How does a nanobody hold a surface where hydrophobic side chains sit beside charged ones and exposed backbone? It has to cover the greasy parts without stranding polar groups that would otherwise bond to water. That was the problem posed by one site on the bacterial UPF0235 protein WQQ_16460.

The target: MSATRLRLRVSPKASSNRLVGWHGEALKLRVTAAPERGKANDAVIGLLAEALDVPRQSITLVHGETAQDKIVEIAALDDGEIKRRITAWL

The starting nanobody: QVQLVESGGGLVQAGGSLRLSCAASGIVSSITRMGWYRQAPGKERELVAGILRSIPNPYYADSVKGRFTISRDNAKNTVYLQMNSLKPEDTAVYYCAAKVSGRGGKTYWGQGTQVTVSS

Computed backbone of the complex, before any changes:
């Protein structure tokens, strides 16, 4: 099973959800969800699944469960395709 | 299931404006994205503008950036395409599409609405 890692910088408790843009290799995004009890993490996975047009199950949080700097793994998409799909919404 | 009904097409002079509407009905809570596609005679259907359910970041094809604006009214389950500074090249049948969540992610299409831009 092949998976690609994507670095994220996440701002919780924002006024709106938003894909902010690329900062180096990291994707910056905002979520309205609070950081507590995995709510921000669930929101992040949901937004990425929407923007990437993949099932939520394709996305796994692998680092940064309680931190703003996070890493997810995305099954069945390579780095180039991930960047292309995300950038279309920027 | 999801049903989509487009309206707002018509004939307009170059430089003019039209506003397309797409009303969604049925199981609309499963919709994760909506968009407008267009197809001119002899050409493939192309994505013109898109909007996601959970984030406000819209998509636009390069050919329409700055002229077209996609928006939505969640209370009415309706997506709009404001088309300004229309050109003859924008002449096409415009289709609303909605993609739903779930296995495989099904796409629903409206019947299309004709937009004709005369020079």
């Amino acid at each position: 099973m092949s998976a690609t890692r994507l670095r994220l910088r996440v701002s919780p408790k924002a006024s709106s959800n938003r894909l902010v843009g690329w900062h180096g290799e990291a994707l910056k995004l905002r979520v309205t969800a609070a950081p507590e009890r995995g709510k921000a993490n669930d929101a992040v996975i949901g937004l990425l699944a929407e923007a990437l047009d993949v099932p939520r199950q394709s996305i796994t949080l692998v680092h940064g469960e309680t931190a703003q700097d996070k890493i997810v793994e995305i099954a069945a998409l390579d780095d180039g395709e991930i960047k292309r799909r995300i950038t279309a919404w920027l | 299931q999801v049903q989509l009904v487009e309206s707002g097409g018509g004939l307009v002079q170059a430089g003019g404006s039209l506003r397309l509407s797409c009303a969604a009905s049925g199981i609309v809570s499963s919709i994760t994205r909506m968009g407008w596609y267009r197809q001119a005679p002899g050409k493939e259907r192309e994505l013109v503008a898109g909007i996601l359910r959970s984030i406000p970041n819209p998509y636009y094809a390069d050919s329409v950036k700055g002229r077209f604006t996609i928006s939505r009214d969640n209370a009415k389950n309706t997506v709009y395409l404001q088309m300004n500074s229309l050109k003859p090249e924008d002449t096409a049948v415009y289709y609303c599409a909605a993609k739903v969540s779930g296995r495989g992610g099904k796409t629903y299409w409206g019947q299309g609405t004709q937009v004709t831009v005369s020079s």

Numbering runs sequentially along each chain, not by an antibody scheme. All structures and binding outcomes here were computed, and none came from an assay.

The site comprised the target's Leu19 on a strand, Leu47, Glu50, Ala88 and Trp89 in helices, and Asn17 and Asp53 in loops, among others. The nanobody met it mainly through CDR2. Every mutant was made from the current lead and compared with it.

## Mutant 1

N57S changed the binder's Asn57, in CDR2, which packed against the target's Leu19 and Trp89 and hydrogen-bonded to both backbones. The predicted effect was strongly negative, and no reliable complex emerged. Serine was probably too short to bridge the two.

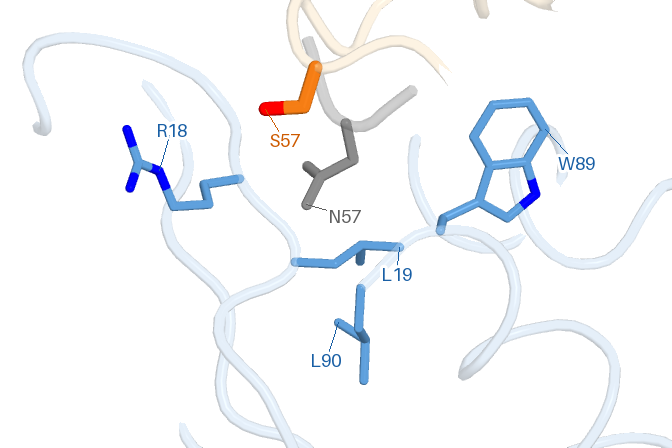
N57S beside the target's Leu19 and Trp89, with the old side chain gray, the new one orange and target residues blue. Throughout, dashed lines are the polar contacts of just the one model drawn; the discussion ignores those that don't recur across predictions.

## Mutant 2

I55L altered a CDR2 residue resting on the target's Leu19 and Leu47. It far outperformed the start in silico and became the current lead. Leu55 kept both contacts and added the target's Asn17 and Arg18, while the binder's Pro56 also reached Asn17. Moving the branch away from the backbone apparently gave a better fit.

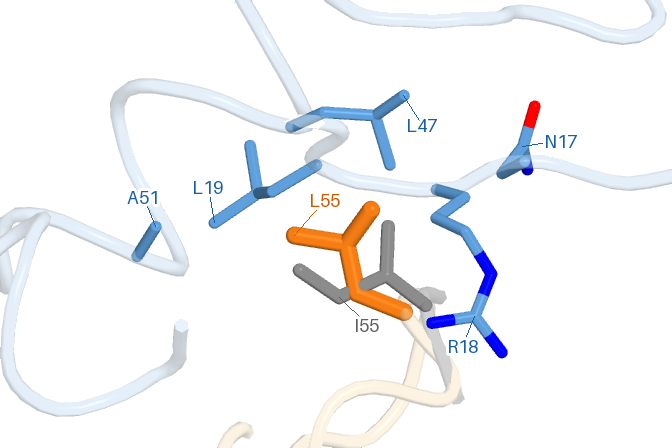
I55L among the target's Asn17, Arg18, Leu19 and Leu47.

## Mutant 3

P58T/K99R replaced CDR2's Pro58, which grazed the target's Ala88 and Trp89, and CDR3's Lys99, salt-bridged to the target's Asp53. The pair was predicted to improve binding and was carried forward. Both new residues kept the old contacts. The binder's Arg33 gained Trp89, while its Ser54 and Pro56 lost Asn17. Arginine's broad guanidinium may suit the carboxylate, but neither mutation was isolated.

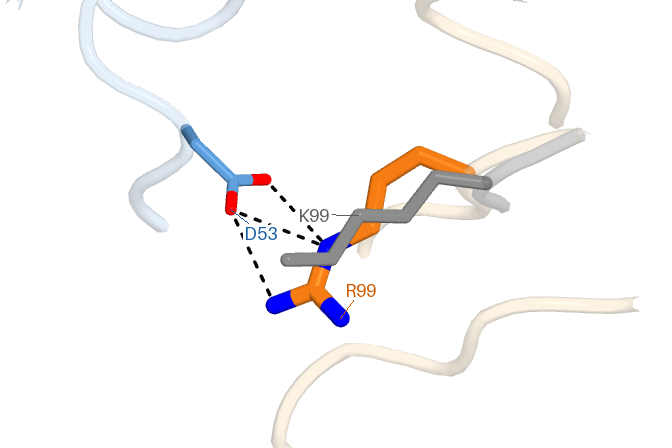
K99R with the target's Asp53.

## Mutant 4

L52A/P56L/Y59W changed three CDR2 residues: Leu52 lay against the target's Ala51 and Trp89, Pro56 against Arg18, and Tyr59 against Ala88 and Trp89. It scored far below the current lead, with no dependable pose. Shrinking one neighbor of Trp89 while enlarging another may have spoiled the packing.

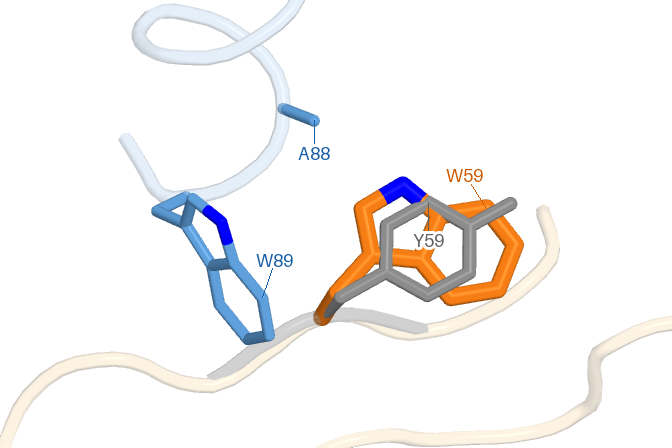
Y59W, laid onto the earlier design's pose, near the target's Ala88 and Trp89.

## Mutant 5

G50L/Y59G paired mutations at CDR2's Gly50, only just touching the target's Trp89, and Tyr59, which covered Ala88 and Trp89. This was predicted to be deleterious. Leu50 now packed on Trp89, but Gly59 hardly reached either residue. The leucine seemingly could not make up for the missing ring.

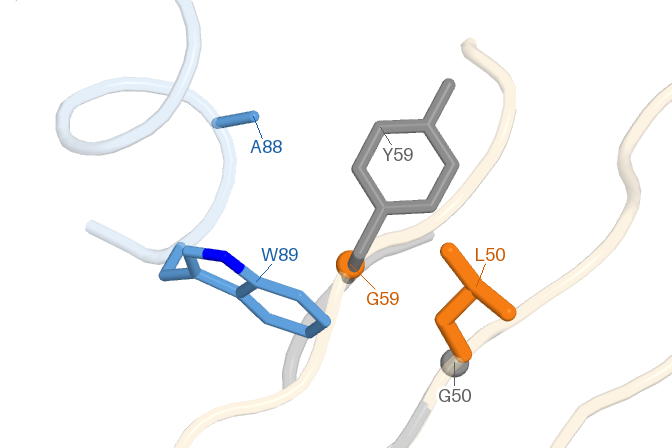
G50L/Y59G by the target's Ala88 and Trp89.

## Mutant 6

P56V/V100T/S101G altered Pro56, against the target's Arg18, and two CDR3 residues without lasting target contact. The predicted effect was positive, making this the current lead. Val56 kept Arg18 and formed a backbone-to-backbone hydrogen bond with the target's Asn17. The binder's Ser54 regained Asn17, its Arg33 lost Trp89, and the new CDR3 residues stayed clear. Valine has the backbone NH that proline lacks, a plausible though unisolated explanation.

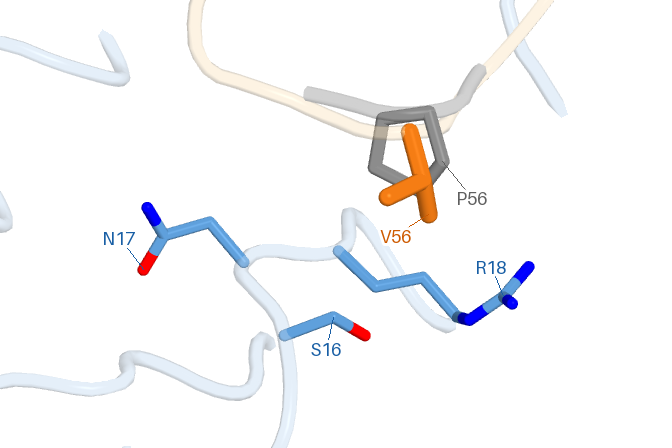
P56V alongside the target's Ser16, Asn17 and Arg18.

## Mutant 7

G50M/V56T changed Gly50, at the edge of the target's Trp89, and Val56, which contacted Asn17 and Arg18. It underperformed badly in silico and yielded no trustworthy complex. Methionine may have crowded Trp89, or threonine's hydroxyl may have been a poor substitute for a methyl.

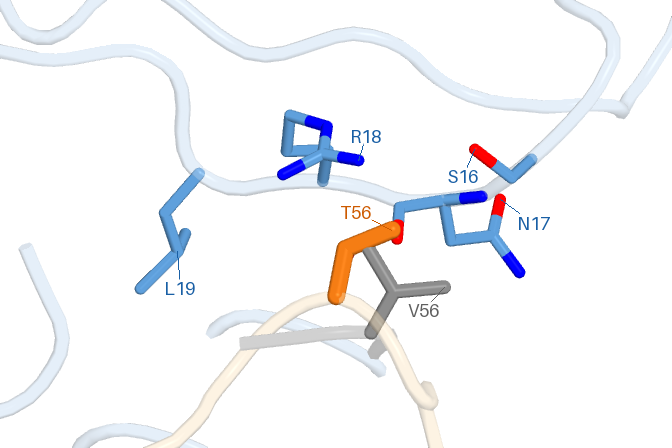
V56T, laid onto the earlier design's pose, with the target's Asn17 and Arg18.

## Mutant 8

R53S/S54A/R103H involved CDR2's Arg53 and Ser54, both backbone-bonded to the target's Glu50, and CDR3's Arg103, which had no steady partner. Ser54 also bonded to Asn17 through its backbone and to Glu50 through its hydroxyl. The combination was predicted to be neutral, and the lead stood.

The backbone bonds survived the hydroxyl's removal. His103 bonded backbone-to-backbone with the target's Asp53 and packed on Pro55, while the binder's Leu55 gained a backbone bond to Glu50 and contact with Ala51. Either the hydroxyl mattered little or these gains offset its loss.

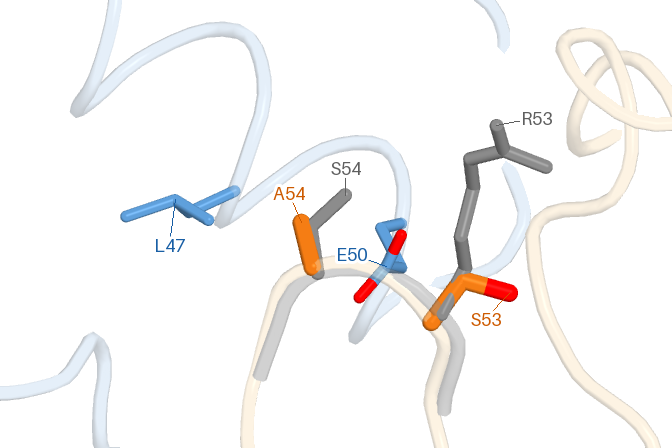
R53S/S54A near the target's Leu47 and Glu50.

## Mutant 9

R53S/R103S replaced the same two arginines, one backbone-bonded to the target's Glu50, the other free. It scored level with the current lead and was not kept. Ser53 retained the bond, the binder's Leu55 added another to Glu50, and Ser103 stayed out of contact. Neither arginine side chain seemed necessary.

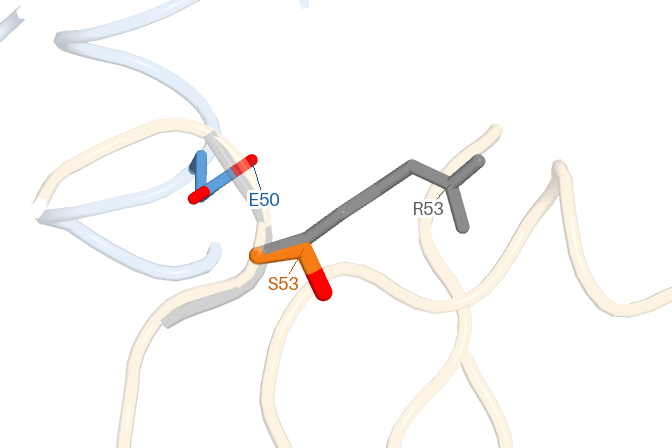
R53S with the target's Glu50.

## Mutant 10

G50T/S54E/L55F changed Gly50, grazing the target's Trp89; Ser54, bonded to Asn17 and Glu50; and Leu55, packed on Asn17, Arg18, Leu19 and Leu47. It was predicted to impair binding. Yet Thr50 packed on Trp89, Phe55 added Ala51, and Glu54 lay against Leu47 and Glu50, keeping only the backbone bonds. Putting one carboxylate beside another may have outweighed the extra packing.

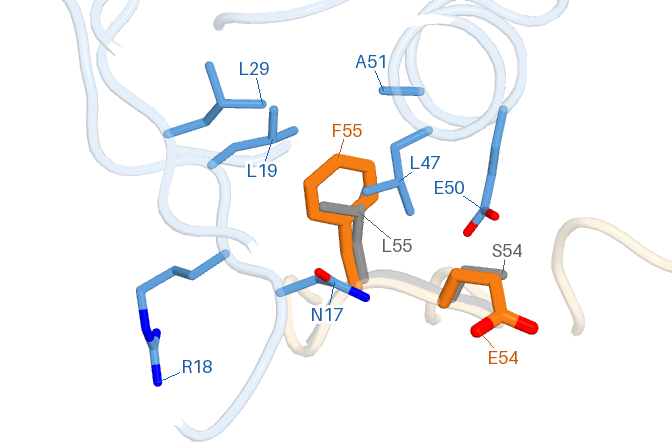
S54E/L55F among the target's Leu19, Leu47, Glu50 and Ala51.

## Mutant 11

R99N/G102V/R103L reworked CDR3, where Arg99 paired with the target's Asp53, Gly102 brushed Pro55, and Arg103 was free. The mutant scored below the current lead. Asn99 lost steady contact, Val102 only skimmed Asp53, and Leu103 packed on Pro55. The lost salt bridge was the likeliest cost.

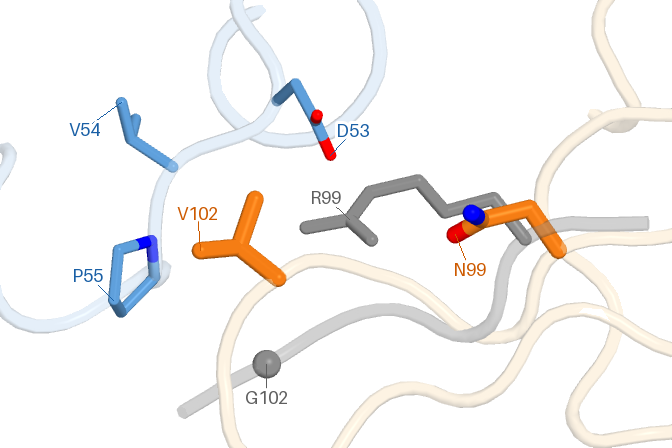
R99N/G102V near the target's Asp53 and Pro55.

## Mutant 12

S54H/L55T/N57F altered Ser54, bonded to the target's Asn17 and Glu50; Leu55, over Leu19 and Leu47; and Asn57, bonded to the Leu19 and Trp89 backbones. The predicted effect was sharply negative, leaving no credible pose. Threonine offers less hydrophobic surface and a phenyl ring cannot replace an amide's hydrogen bonds, though the blame could not be apportioned.

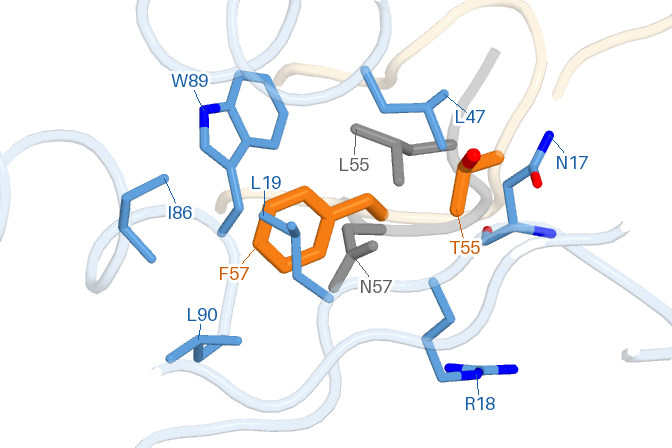
L55T/N57F, laid onto the earlier design's pose, with the target's Leu19, Leu47 and Trp89.

## Mutant 13

N57L exchanged the amide bridging the target's Leu19 and Trp89 for a nonpolar side chain of similar shape. It was predicted to impair binding severely, and no reliable complex formed. Together with N57S, this suggested that the position needed both reach and hydrogen bonding.

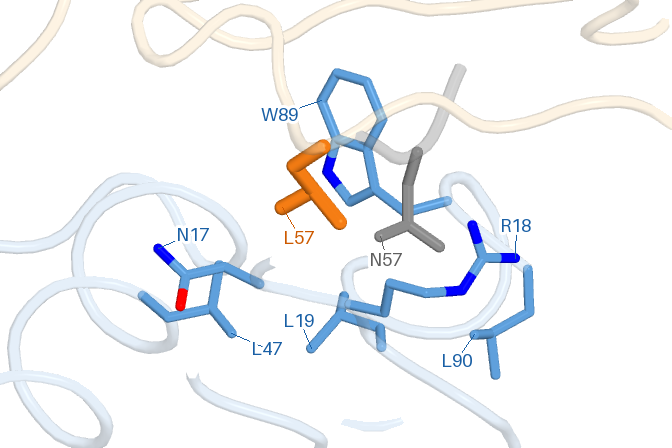
N57L with the target's Leu19, Trp89 and Leu90.

## Mutant 14

I51V trimmed a CDR2 residue that scarcely met the target's Trp89. The predicted effect was negligible, and the lead was unchanged. Val51 was just as marginal, so the missing carbon probably did little at the interface.

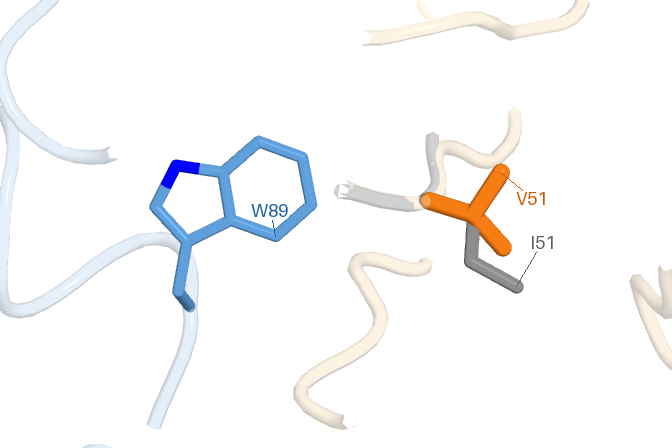
I51V near the target's Trp89.

## Mutant 15

L55Q/R99L replaced Leu55, seated on the target's Leu19 and Leu47, and Arg99, the partner of Asp53. It fell far below the current lead in silico, without a dependable pose. Each mutation plausibly mismatched its surroundings, putting an amide against leucines and a hydrocarbon beside a charge.

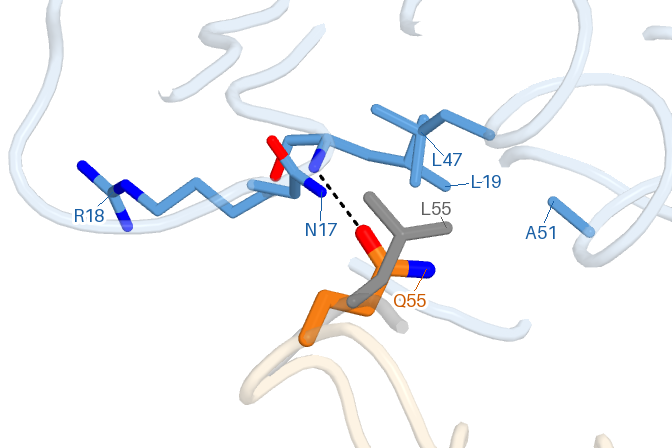
L55Q among the target's Arg18, Leu19 and Leu47.

## Mutant 16

L52I/L55Q changed Leu52, then packed on the target's Glu50 and Trp89, along with Leu55 over the two target leucines. This was predicted to be highly deleterious, and the pose was uncertain. The salt-bridging arginine was retained this time, which cast suspicion on Gln55, although isoleucine's different branching might also have hurt.

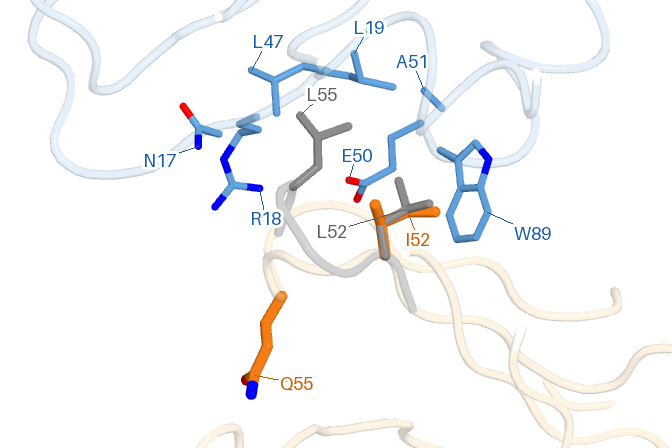
L52I/L55Q, laid onto the earlier design's pose, with the target's Leu19, Leu47, Glu50 and Trp89.

## Mutant 17

T32I/L52P altered CDR1's Thr32, against the target's Glu50, and Leu52, against Glu50 and Trp89. It underperformed by a wide margin in silico, giving no convincing complex. Proline may have both removed packing and distorted CDR2, but the isoleucine's share was unknown.

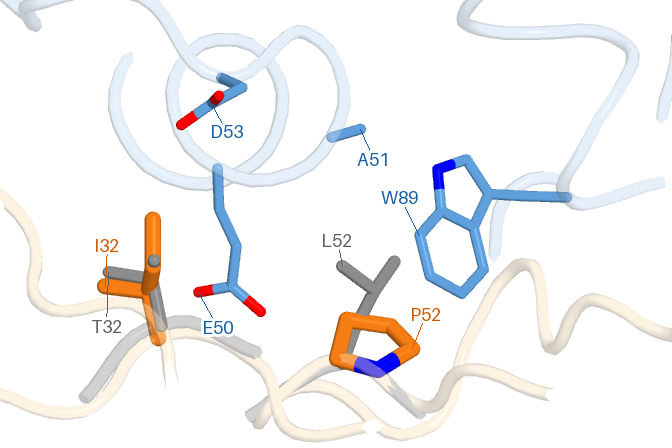
T32I/L52P, laid onto the earlier design's pose, near the target's Glu50 and Trp89.

## Mutant 18

S54N changed the serine bonded to the target's Asn17 and Glu50. It scored far below the current lead. The pose shifted, and Asn54 only grazed Leu47 and Glu50. The binder's Leu55 lost Asn17 and Arg18, and its Arg33 traded a bond to Glu50's backbone for packing on Trp89. The position seemed to prefer small residues, though size was not the whole story, since the larger glutamate had kept the backbone bonds.

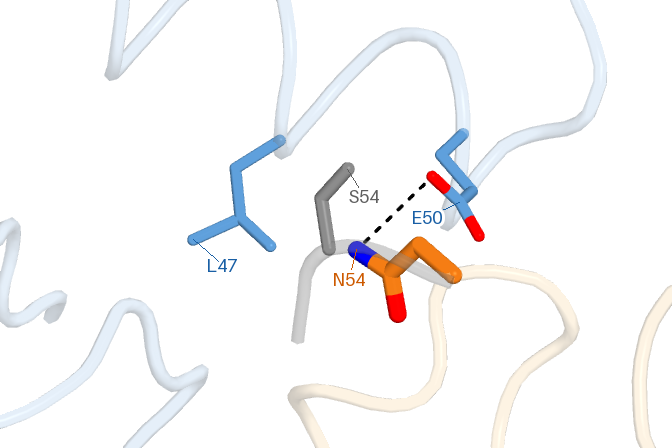
S54N with the target's Leu47 and Glu50.

## What the target wanted

The best design was mutant 6, which carried I55L/P56V/P58T/K99R/V100T/S101G and was predicted to bind far better than the start, with a confidently modelled interface.

Its sequence: QVQLVESGGGLVQAGGSLRLSCAASGIVSSITRMGWYRQAPGKERELVAGILRSLVNTYYADSVKGRFTISRDNAKNTVYLQMNSLKPEDTAVYYCAARTGGRGGKTYWGQGTQVTVSS

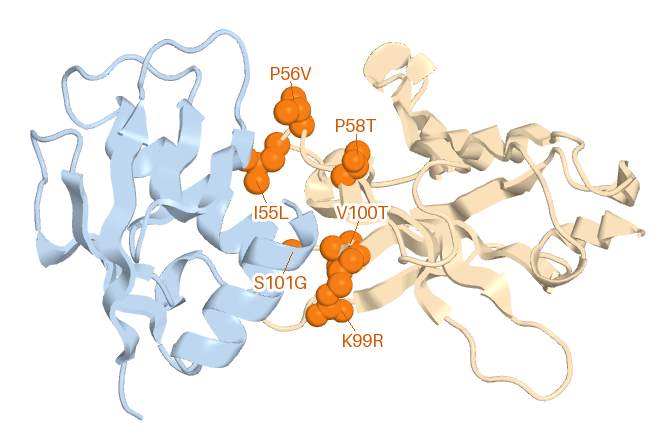
The final complex, with the target pale blue, the binder pale orange and side chains that differ from the start as orange spheres.

The predictions favored a CDR2 that combined hydrophobic packing with backbone hydrogen bonds. The clearest preferences were leucine at binder position 55, over the target's Leu19 and Leu47, and asparagine at 57, bridging the Leu19 and Trp89 backbones. Position 54 did best with a small residue, serine or perhaps alanine, bonding through its backbone to Asn17 and Glu50.

On evidence from combined mutations, they also favored the binder's Val56 beside the target's Asn17 and Arg18, Leu52 and Tyr59 against Trp89, and a positive charge at 99 facing Asp53. The binder's Arg33 bonded to the Glu50 and Ala51 backbones but was never varied. Positions 51, 53 and 103 tolerated some change.

The predictions argued against replacing Asn57, enlarging residue 54 and, less directly, making 55 polar, filling in Gly50 or removing the salt bridge. Extra contacts alone did not improve predicted binding; matching shape and polarity to the target appeared to matter more.